Fitting a nanobody to a DUF493 protein

A binder for this site has to cover hydrophobic side chains while also satisfying the lysines, serines and exposed backbone groups scattered among them. Burying a nonpolar surface is generally favorable, but a polar group that loses its water needs a new partner. The target is a DUF493 domain-containing protein from a Flavobacteriales bacterium, and the binder is a nanobody of 122 residues. All structures and outcomes here are computed predictions, untested by experiment.

Target sequence: MDKYKGLKEKLSKQEFPCKYMFKFIITQAKLVELNPYFKDAQIKTKPSSKGTYISFTAVVIAVSADEIIERYKSLSHIEGLISL

Starting nanobody: QVQLQESGGGLVQAGGSLRLSCAAAGRTSILSAMGWFRQAPGKEREFVGTMSLALGITYYADSVKGRFIISRDNAKNTVYLQMNSLKPEDTAVYYCAAWSLDPRTNDIEVYWGQGTQVTVSS

Backbone model:
């Protein structure tokens, strides 16, 4: 079963190139694993009040739906990541 | 603002299956994701899996990948954990969690259920 099917359908209606906003929730301990995937992006973070979680926003210029999907696939090993 | 209620726990033989449910009530429209954690006696609470409510993208701990499946009922604000090929090591209290993210402030809130016991006998 393709866990990206819904996202692929949404992206099939998108014109490219476009600005795409990746938004995640991740723990502070796991942030170091996420950062390298977005070195070329404008990144914004904000910790939760207790500091356990961080909102992570990265805006990229995407040239295709496949580029966006492959970015999510490359992150699939990061436990506790939440893609919004 | 949000209340989570787990159900479906119980005793099951190794190799068996069990489905947990987590029903969200209250201001459920603010929720961005739901997921599952578990805590075995004498151990720290560990991540099991999450689902983005907007995108449907899931992440799983390596220890459950391929055996556990998170799904949702769009009409009921309910998330499920289908647990297959259960092992004694899966014995734990399973907790539902939910996250809200305010798109204007990026404030995060975390909500927890009370837990449901799963016991896998050999």
């Amino acid at each position: 079963m393709d866990k990206y099917k819904g996202l692929k359908e949404k992206l099939s209606k998108q014109e490219f190139p476009c600005k795409y906003m990746f938004k995640f929730i991740i723990t502070q301990a796991k942030l170091v694993e996420l950062n390298p995937y977005f070195k070329d992006a404008q990144i914004k973070t904000k910790p939760s009040s207790k500091g356990t979680y961080i909102s992570f926003t990265a805006v990229v210029i995407a040239v295709s739906a496949d580029e966006i999907i492959e970015r999510y696939k490359s992150l699939s090993h990061i436990e506790g990541l939440i893609s919004l | 603002q949000v209340q989570l209620q787990e159900s479906g726990g119980g005793l099951v033989q190794a190799g068996g299956s069990l489905r947990l449910s987590c029903a969200a009530a209250g201001r459920t429209s603010i929720l961005s994701a739901m997921g599952w954690f578990r805590q075995a006696p004498g151990k720290e609470r560990e991540f099991v899996g999450t689902m983005s409510l907007a995108l449907g993208i899931t992440y799983y701990a390596d220890s459950v990948k391929g055996r556990f499946i998170i799904s949702r009922d769009n009409a009921k604000n309910t998330v499920y954990l289908q647990m297959n090929s259960l092992k004694p090591e899966d014995t734990a209290v399973y907790y539902c969690a939910a996250w809200s993210l305010d798109p204007r402030t990026n404030d995060i809130e975390v909500y927890w259920g009370q837990g449901t016991q799963v016991t896998v006998s050999s």

Numbering runs sequentially along each chain and follows no antibody scheme. At the start, the nanobody's CDR2 loop lies against target helix residues Y72 and S76 and the target's closing stretch, L81 to L84. Its CDR3 loop covers a strand surface that includes target K23, I25 and K46. Each step makes one replacement in the reference, meaning the best nanobody so far, and is judged against it.

Q: Binder S32, in CDR1, rests against target L84. Does the S32K variant represent an improvement in predicted binding?

A: Yes, an improvement, and S32K enters the reference. The lysine only grazes target S83 and L84. Elsewhere, binder S52 and Y59 give up hydrogen bonds to target S83, while binder Y59 and K65 gain them to the backbone of target Y72 and S76, respectively. The benefit may come from this resettling of the interface.

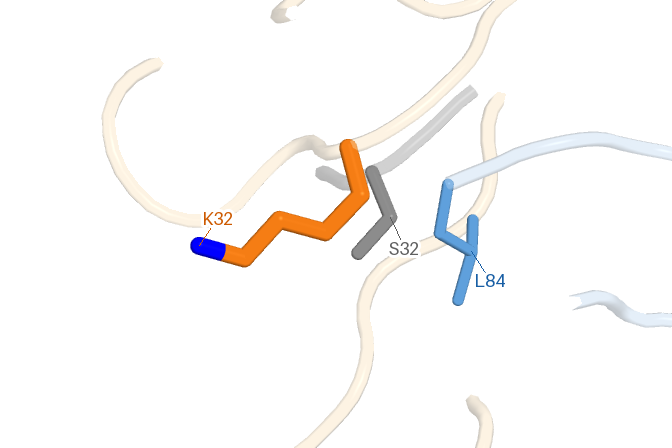
S32K is shown near target L84, with the old side chain gray, the new one orange and the target blue. Only one of the repeated predictions is pictured each time, with dashes for its possible hydrogen bonds; a bond that most other predictions lack is treated as absent in the text.

Q: Binder G56, in CDR2, makes only glancing contact with target K3. In which direction is G56S predicted to shift affinity?

A: Downward; affinity likely drops sharply, and the reference keeps glycine. Serine hardly reaches K3 either, and the hydrogen bonds rearranged in the previous step revert to their starting pattern. The local contacts do not explain so large a loss.

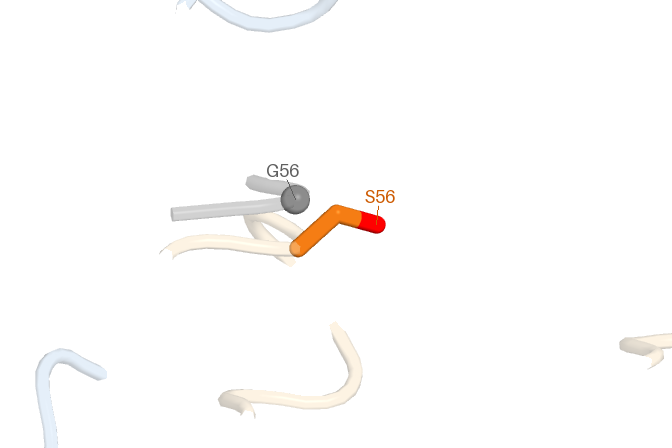
G56S is shown with no target residue close enough to be drawn.

Q: Binder L101, in CDR3, brushes target K23, S55 and L84. Does L101Y help or hurt?

A: It hurts predicted binding, so leucine stays. Tyrosine presses against those same residues and hydrogen bonds to K23, but binder Y59 trades its bond to the target Y72 backbone for one to target S83. The larger ring may improve its own contacts at the expense of the fit elsewhere.

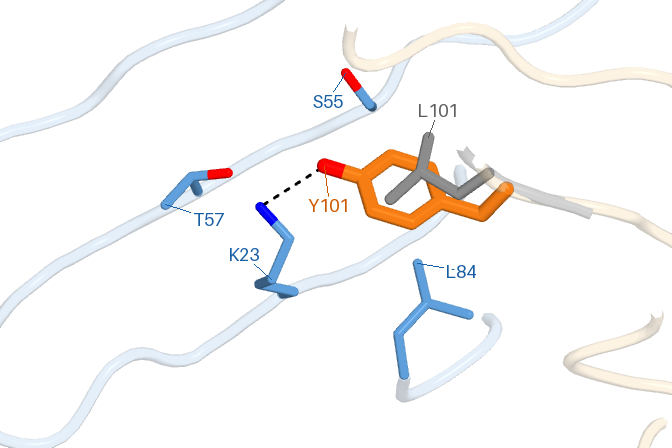
L101Y is shown with target K23, S55, T57 and L84.

Q: Binder S52, in CDR2, lies against target S83. Is S52N expected to improve binding?

A: Yes, an improvement, and S52N joins S32K in the reference. Asparagine contacts target S83 and L84, hydrogen bonding to S83 and to the L84 backbone. Binder L55 also reaches target L7, although some packing is lost elsewhere. The longer amide probably suits the polar groups at this end of the target chain.

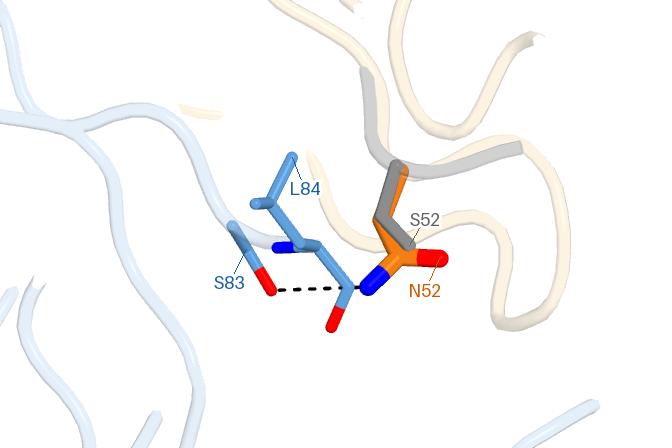
S52N is shown beside target S83 and L84.

Q: Binder L55, in CDR2, leans on target L7 and K10. Which way does L55Q move predicted affinity?

A: Downward; affinity likely drops, and the replacement is set aside. Glutamine still meets L7 and forms a hydrogen bond to target Y20, but no longer rests on K10. A nonpolar side chain seems better matched to this helix, where leucine and the carbon stem of lysine offer a greasy surface.

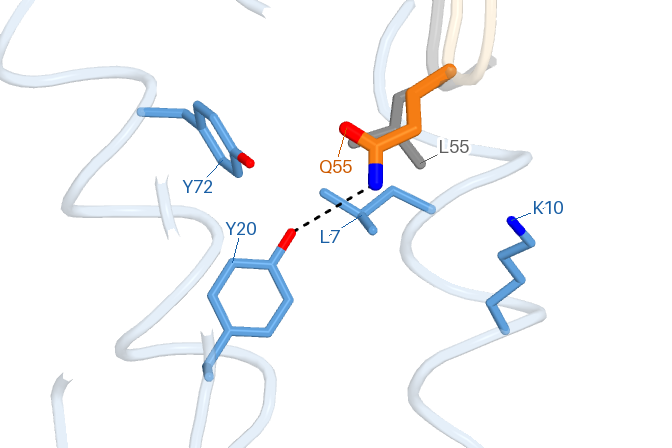
L55Q is shown among target L7, K10, Y20 and Y72.

Q: Binder N106, in CDR3, lightly touches target K23, K44, K46 and S55. Does N106Q help or hurt?

A: Neither; modelled binding is about the same, and the reference is unchanged. Glutamine makes only slight contact with K23 and K46. Lengthening a loosely engaged amide apparently adds little.

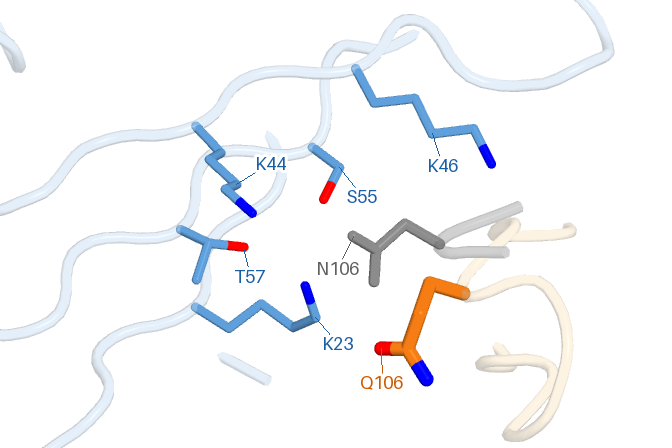
N106Q is shown with target K23, K44, K46, S55 and T57.

Q: Binder Y59, in CDR2, lies across target L75, S76, L81 and S83 and hydrogen bonds to the backbone of target Y72. Does Y59R represent an improvement in computed binding?

A: No, a large regression, so tyrosine remains. Arginine contacts L81 and hydrogen bonds to its backbone and to S83, but lets go of the helix residues. Binder N52 also loses its hold on target L84. A flexible, charged chain is probably a poor substitute for a ring that spans both helix and loop.

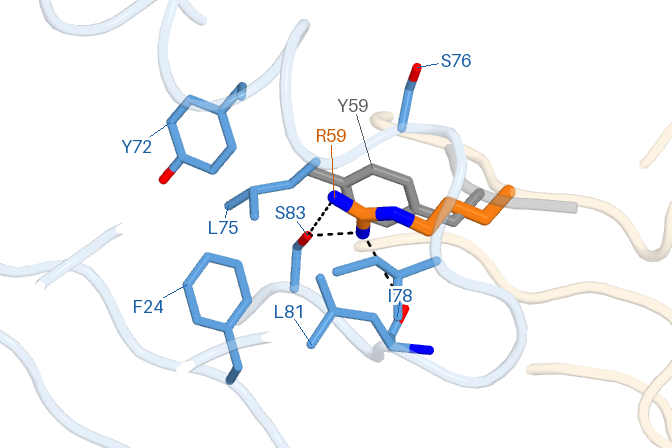
Y59R is shown with target residues including Y72, L75, S76, L81 and S83.

Q: Binder T50, in CDR2, sits against target I82. In which direction is T50W expected to shift affinity?

A: Downward; affinity likely falls steeply, and threonine is retained. The prediction gives no reliable binding arrangement, so new contacts cannot be described. One plausible reason is that the bulky indole has no room in a space fitted to threonine.

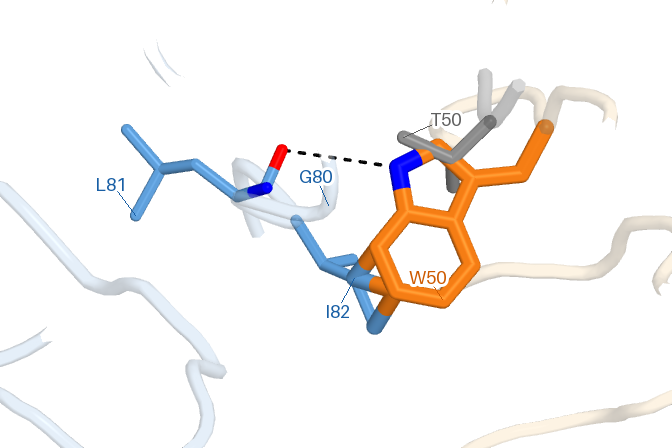
T50W is shown near target G80, L81 and I82.

Q: Binder W99, in CDR3, covers target I25 and I82. Does W99F help or hurt?

A: It helps predicted binding, and the reference now carries S32K, S52N and W99F. Phenylalanine covers the same isoleucines, and binder N106 gains a hydrogen bond to target K23. The smaller aromatic ring may fit this hydrophobic patch more comfortably and let the rest of the loop settle.

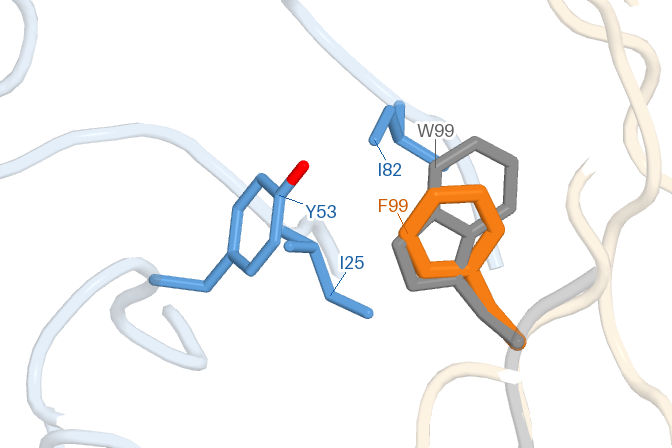
W99F is shown with target I25, Y53 and I82.

Q: Binder Y59 still bonds to the target Y72 backbone and touches target L75, S76, L81 and S83. Is Y59L predicted to improve binding?

A: No, a regression, and the reference stands. Leucine keeps S76 and L81 but loses the other contacts, including the hydrogen bond. Taken with the arginine result, this suggests that tyrosine's ring and hydroxyl together supply something that neither hydrophobicity nor hydrogen bonding supplies alone.

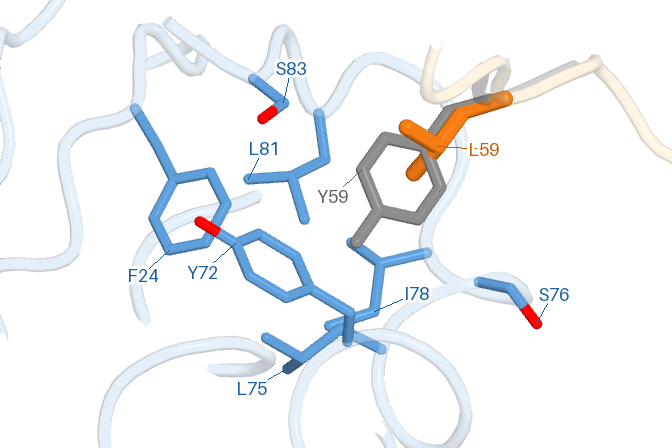
Y59L is shown amid target residues including Y72, L75, S76, L81 and S83.

Q: Binder D107, in CDR3, forms a salt bridge with target K46. Which way does D107E shift modelled affinity?

A: Neither direction; affinity is likely about unchanged, and aspartate stays. Glutamate keeps the negative charge but only skims target K46 and S49. The salt bridge may contribute little, as is common for ion pairs that compete with water.

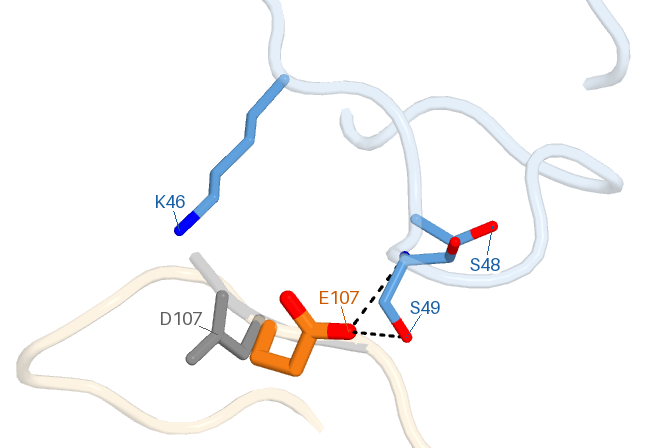
D107E is shown with target K46, S48 and S49.

Q: Binder G56 remains at the edge of contact with target K3. Does G56D help or hurt?

A: Neither; predicted binding holds roughly level, and glycine is kept. Aspartate scarcely touches K3 and forms no salt bridge with it. Because this side chain is tolerated, the earlier loss with serine cannot simply be read as a need for glycine.

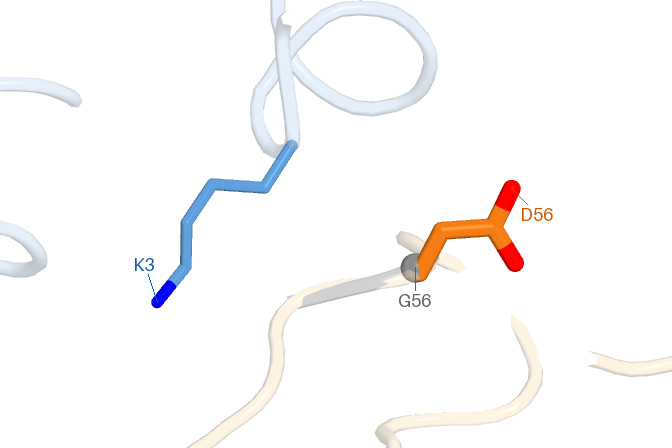
G56D is shown near target K3.

Q: Binder N52 contacts target S83 and L84, with hydrogen bonds to S83 and the L84 backbone. Does N52P represent an improvement in predicted binding?

A: No, a regression, so asparagine remains. Proline touches L84 without those hydrogen bonds, and binder K32 loses contact with L84. New packing by binder L55 and I57 on target G6 and L7 does not make up the difference. Proline's inability to donate a hydrogen bond is a likely cause, and its rigid ring may also reshape the loop.

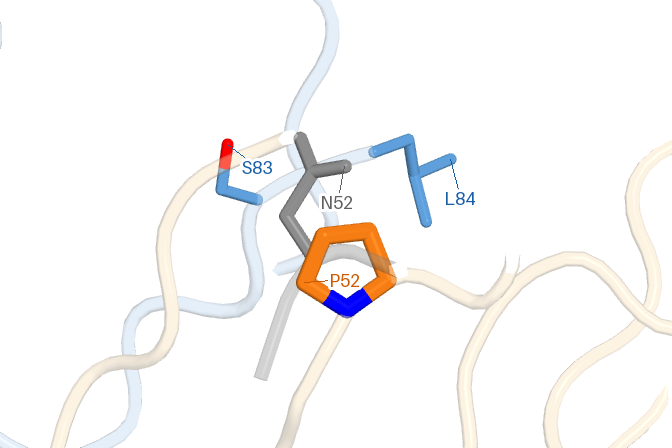
N52P is shown beside target S83 and L84.

Q: Binder F99 rests on target I25 and I82. In which direction is F99L predicted to shift affinity?

A: Downward; affinity likely drops a long way, and phenylalanine stays. Leucine still meets both isoleucines, but binder I108 loses contact with target Y53 and I54, and binder V110 also leaves Y53. An aromatic ring here may support the neighboring part of CDR3 as well as covering the target.

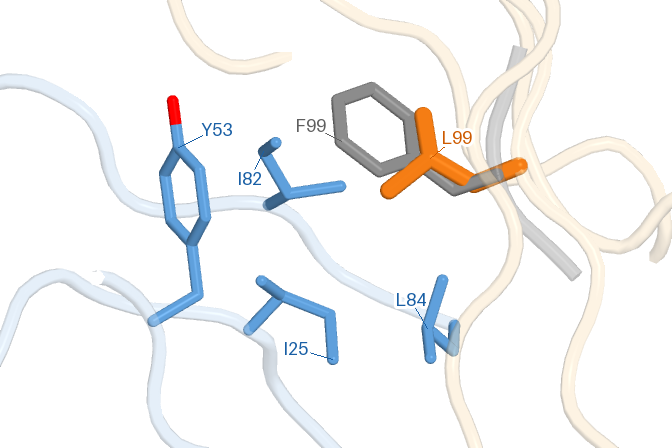
F99L is shown with target I25, Y53, I82 and L84.

Q: Binder I57, in CDR2, nestles against target Y4 and Y72. Does I57M help or hurt?

A: It hurts computed binding and is not carried forward. Methionine keeps both tyrosines and adds target L7. However, binder N52 loses its packing and backbone bond with target L84, and binder Y59 loses its bond to target Y72. The longer side chain may nudge CDR2 out of its favored position.

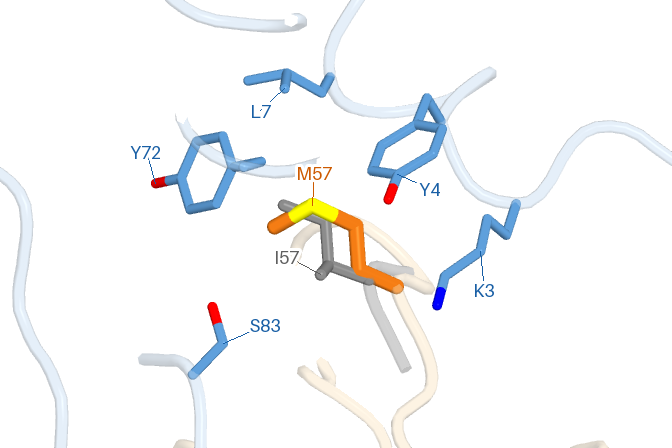
I57M is shown among target K3, Y4, L7, Y72 and S83.

Q: In the reference, binder N52 still lies against target S83 and L84 and hydrogen bonds to both. Is N52T expected to improve binding?

A: No, a large regression, and the reference is unchanged. The variant cannot be placed on the target with confidence, so its contacts offer no explanation. Threonine is shorter than asparagine and, unlike the original serine, branches close to the backbone, which might crowd the loop.

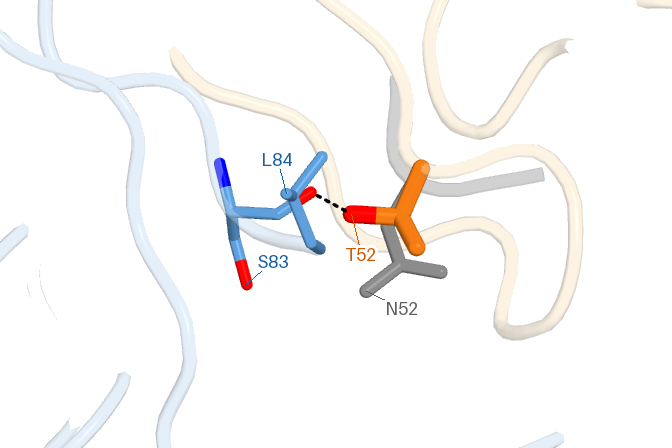
N52T is shown near target S83 and L84.

The best design overall carries S32K, S52N and W99F. It is predicted to bind far better than the starting nanobody, and its interface is modelled with confidence.

Final nanobody: QVQLQESGGGLVQAGGSLRLSCAAAGRTSILKAMGWFRQAPGKEREFVGTMNLALGITYYADSVKGRFIISRDNAKNTVYLQMNSLKPEDTAVYYCAAFSLDPRTNDIEVYWGQGTQVTVSS

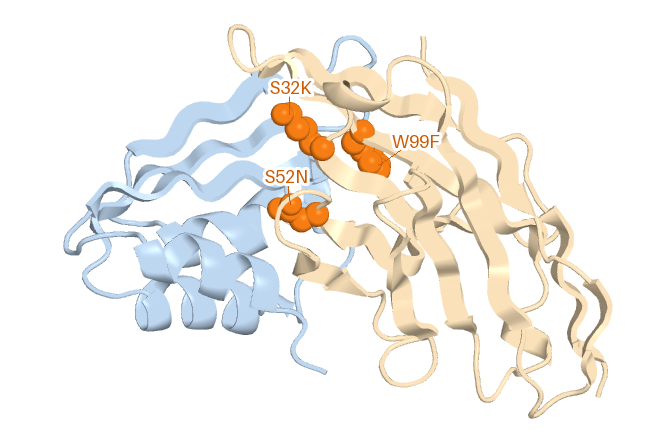
The whole final complex is shown with the target pale blue, the binder pale orange and the side chains changed by S32K, S52N and W99F as orange spheres.

For this target, the predictions favor a CDR2 that combines nonpolar packing with well-placed hydrogen bonds. Binder position 52 does best with asparagine, whose amide reaches target S83 and the L84 backbone. Position 59 does best with tyrosine, which lies across helix and loop and bonds to the target Y72 backbone. Around them, the favored binder residues are a compact threonine at 50, leucine at 55 and isoleucine at 57. Lysine at 32 in CDR1 is preferred to serine, perhaps for indirect reasons.

In CDR3, the predictions favor an aromatic ring at position 99 over target I25 and I82, with phenylalanine ahead of tryptophan and leucine far behind phenylalanine. Binder I108 spreads across the target surface around I25 and Y53, although no replacement tests it. Binder positions 106 and 107 accept longer versions of the same chemistry without gain.

The predictions argue against added bulk at binder positions 50 and 101, proline or threonine at 52, glutamine at 55, methionine at 57, and arginine or leucine at 59. Serine at 56 is also disfavored, for unclear reasons. Several replacements gain a contact of their own and still lower predicted affinity, so judge each new side chain by what happens across the whole interface.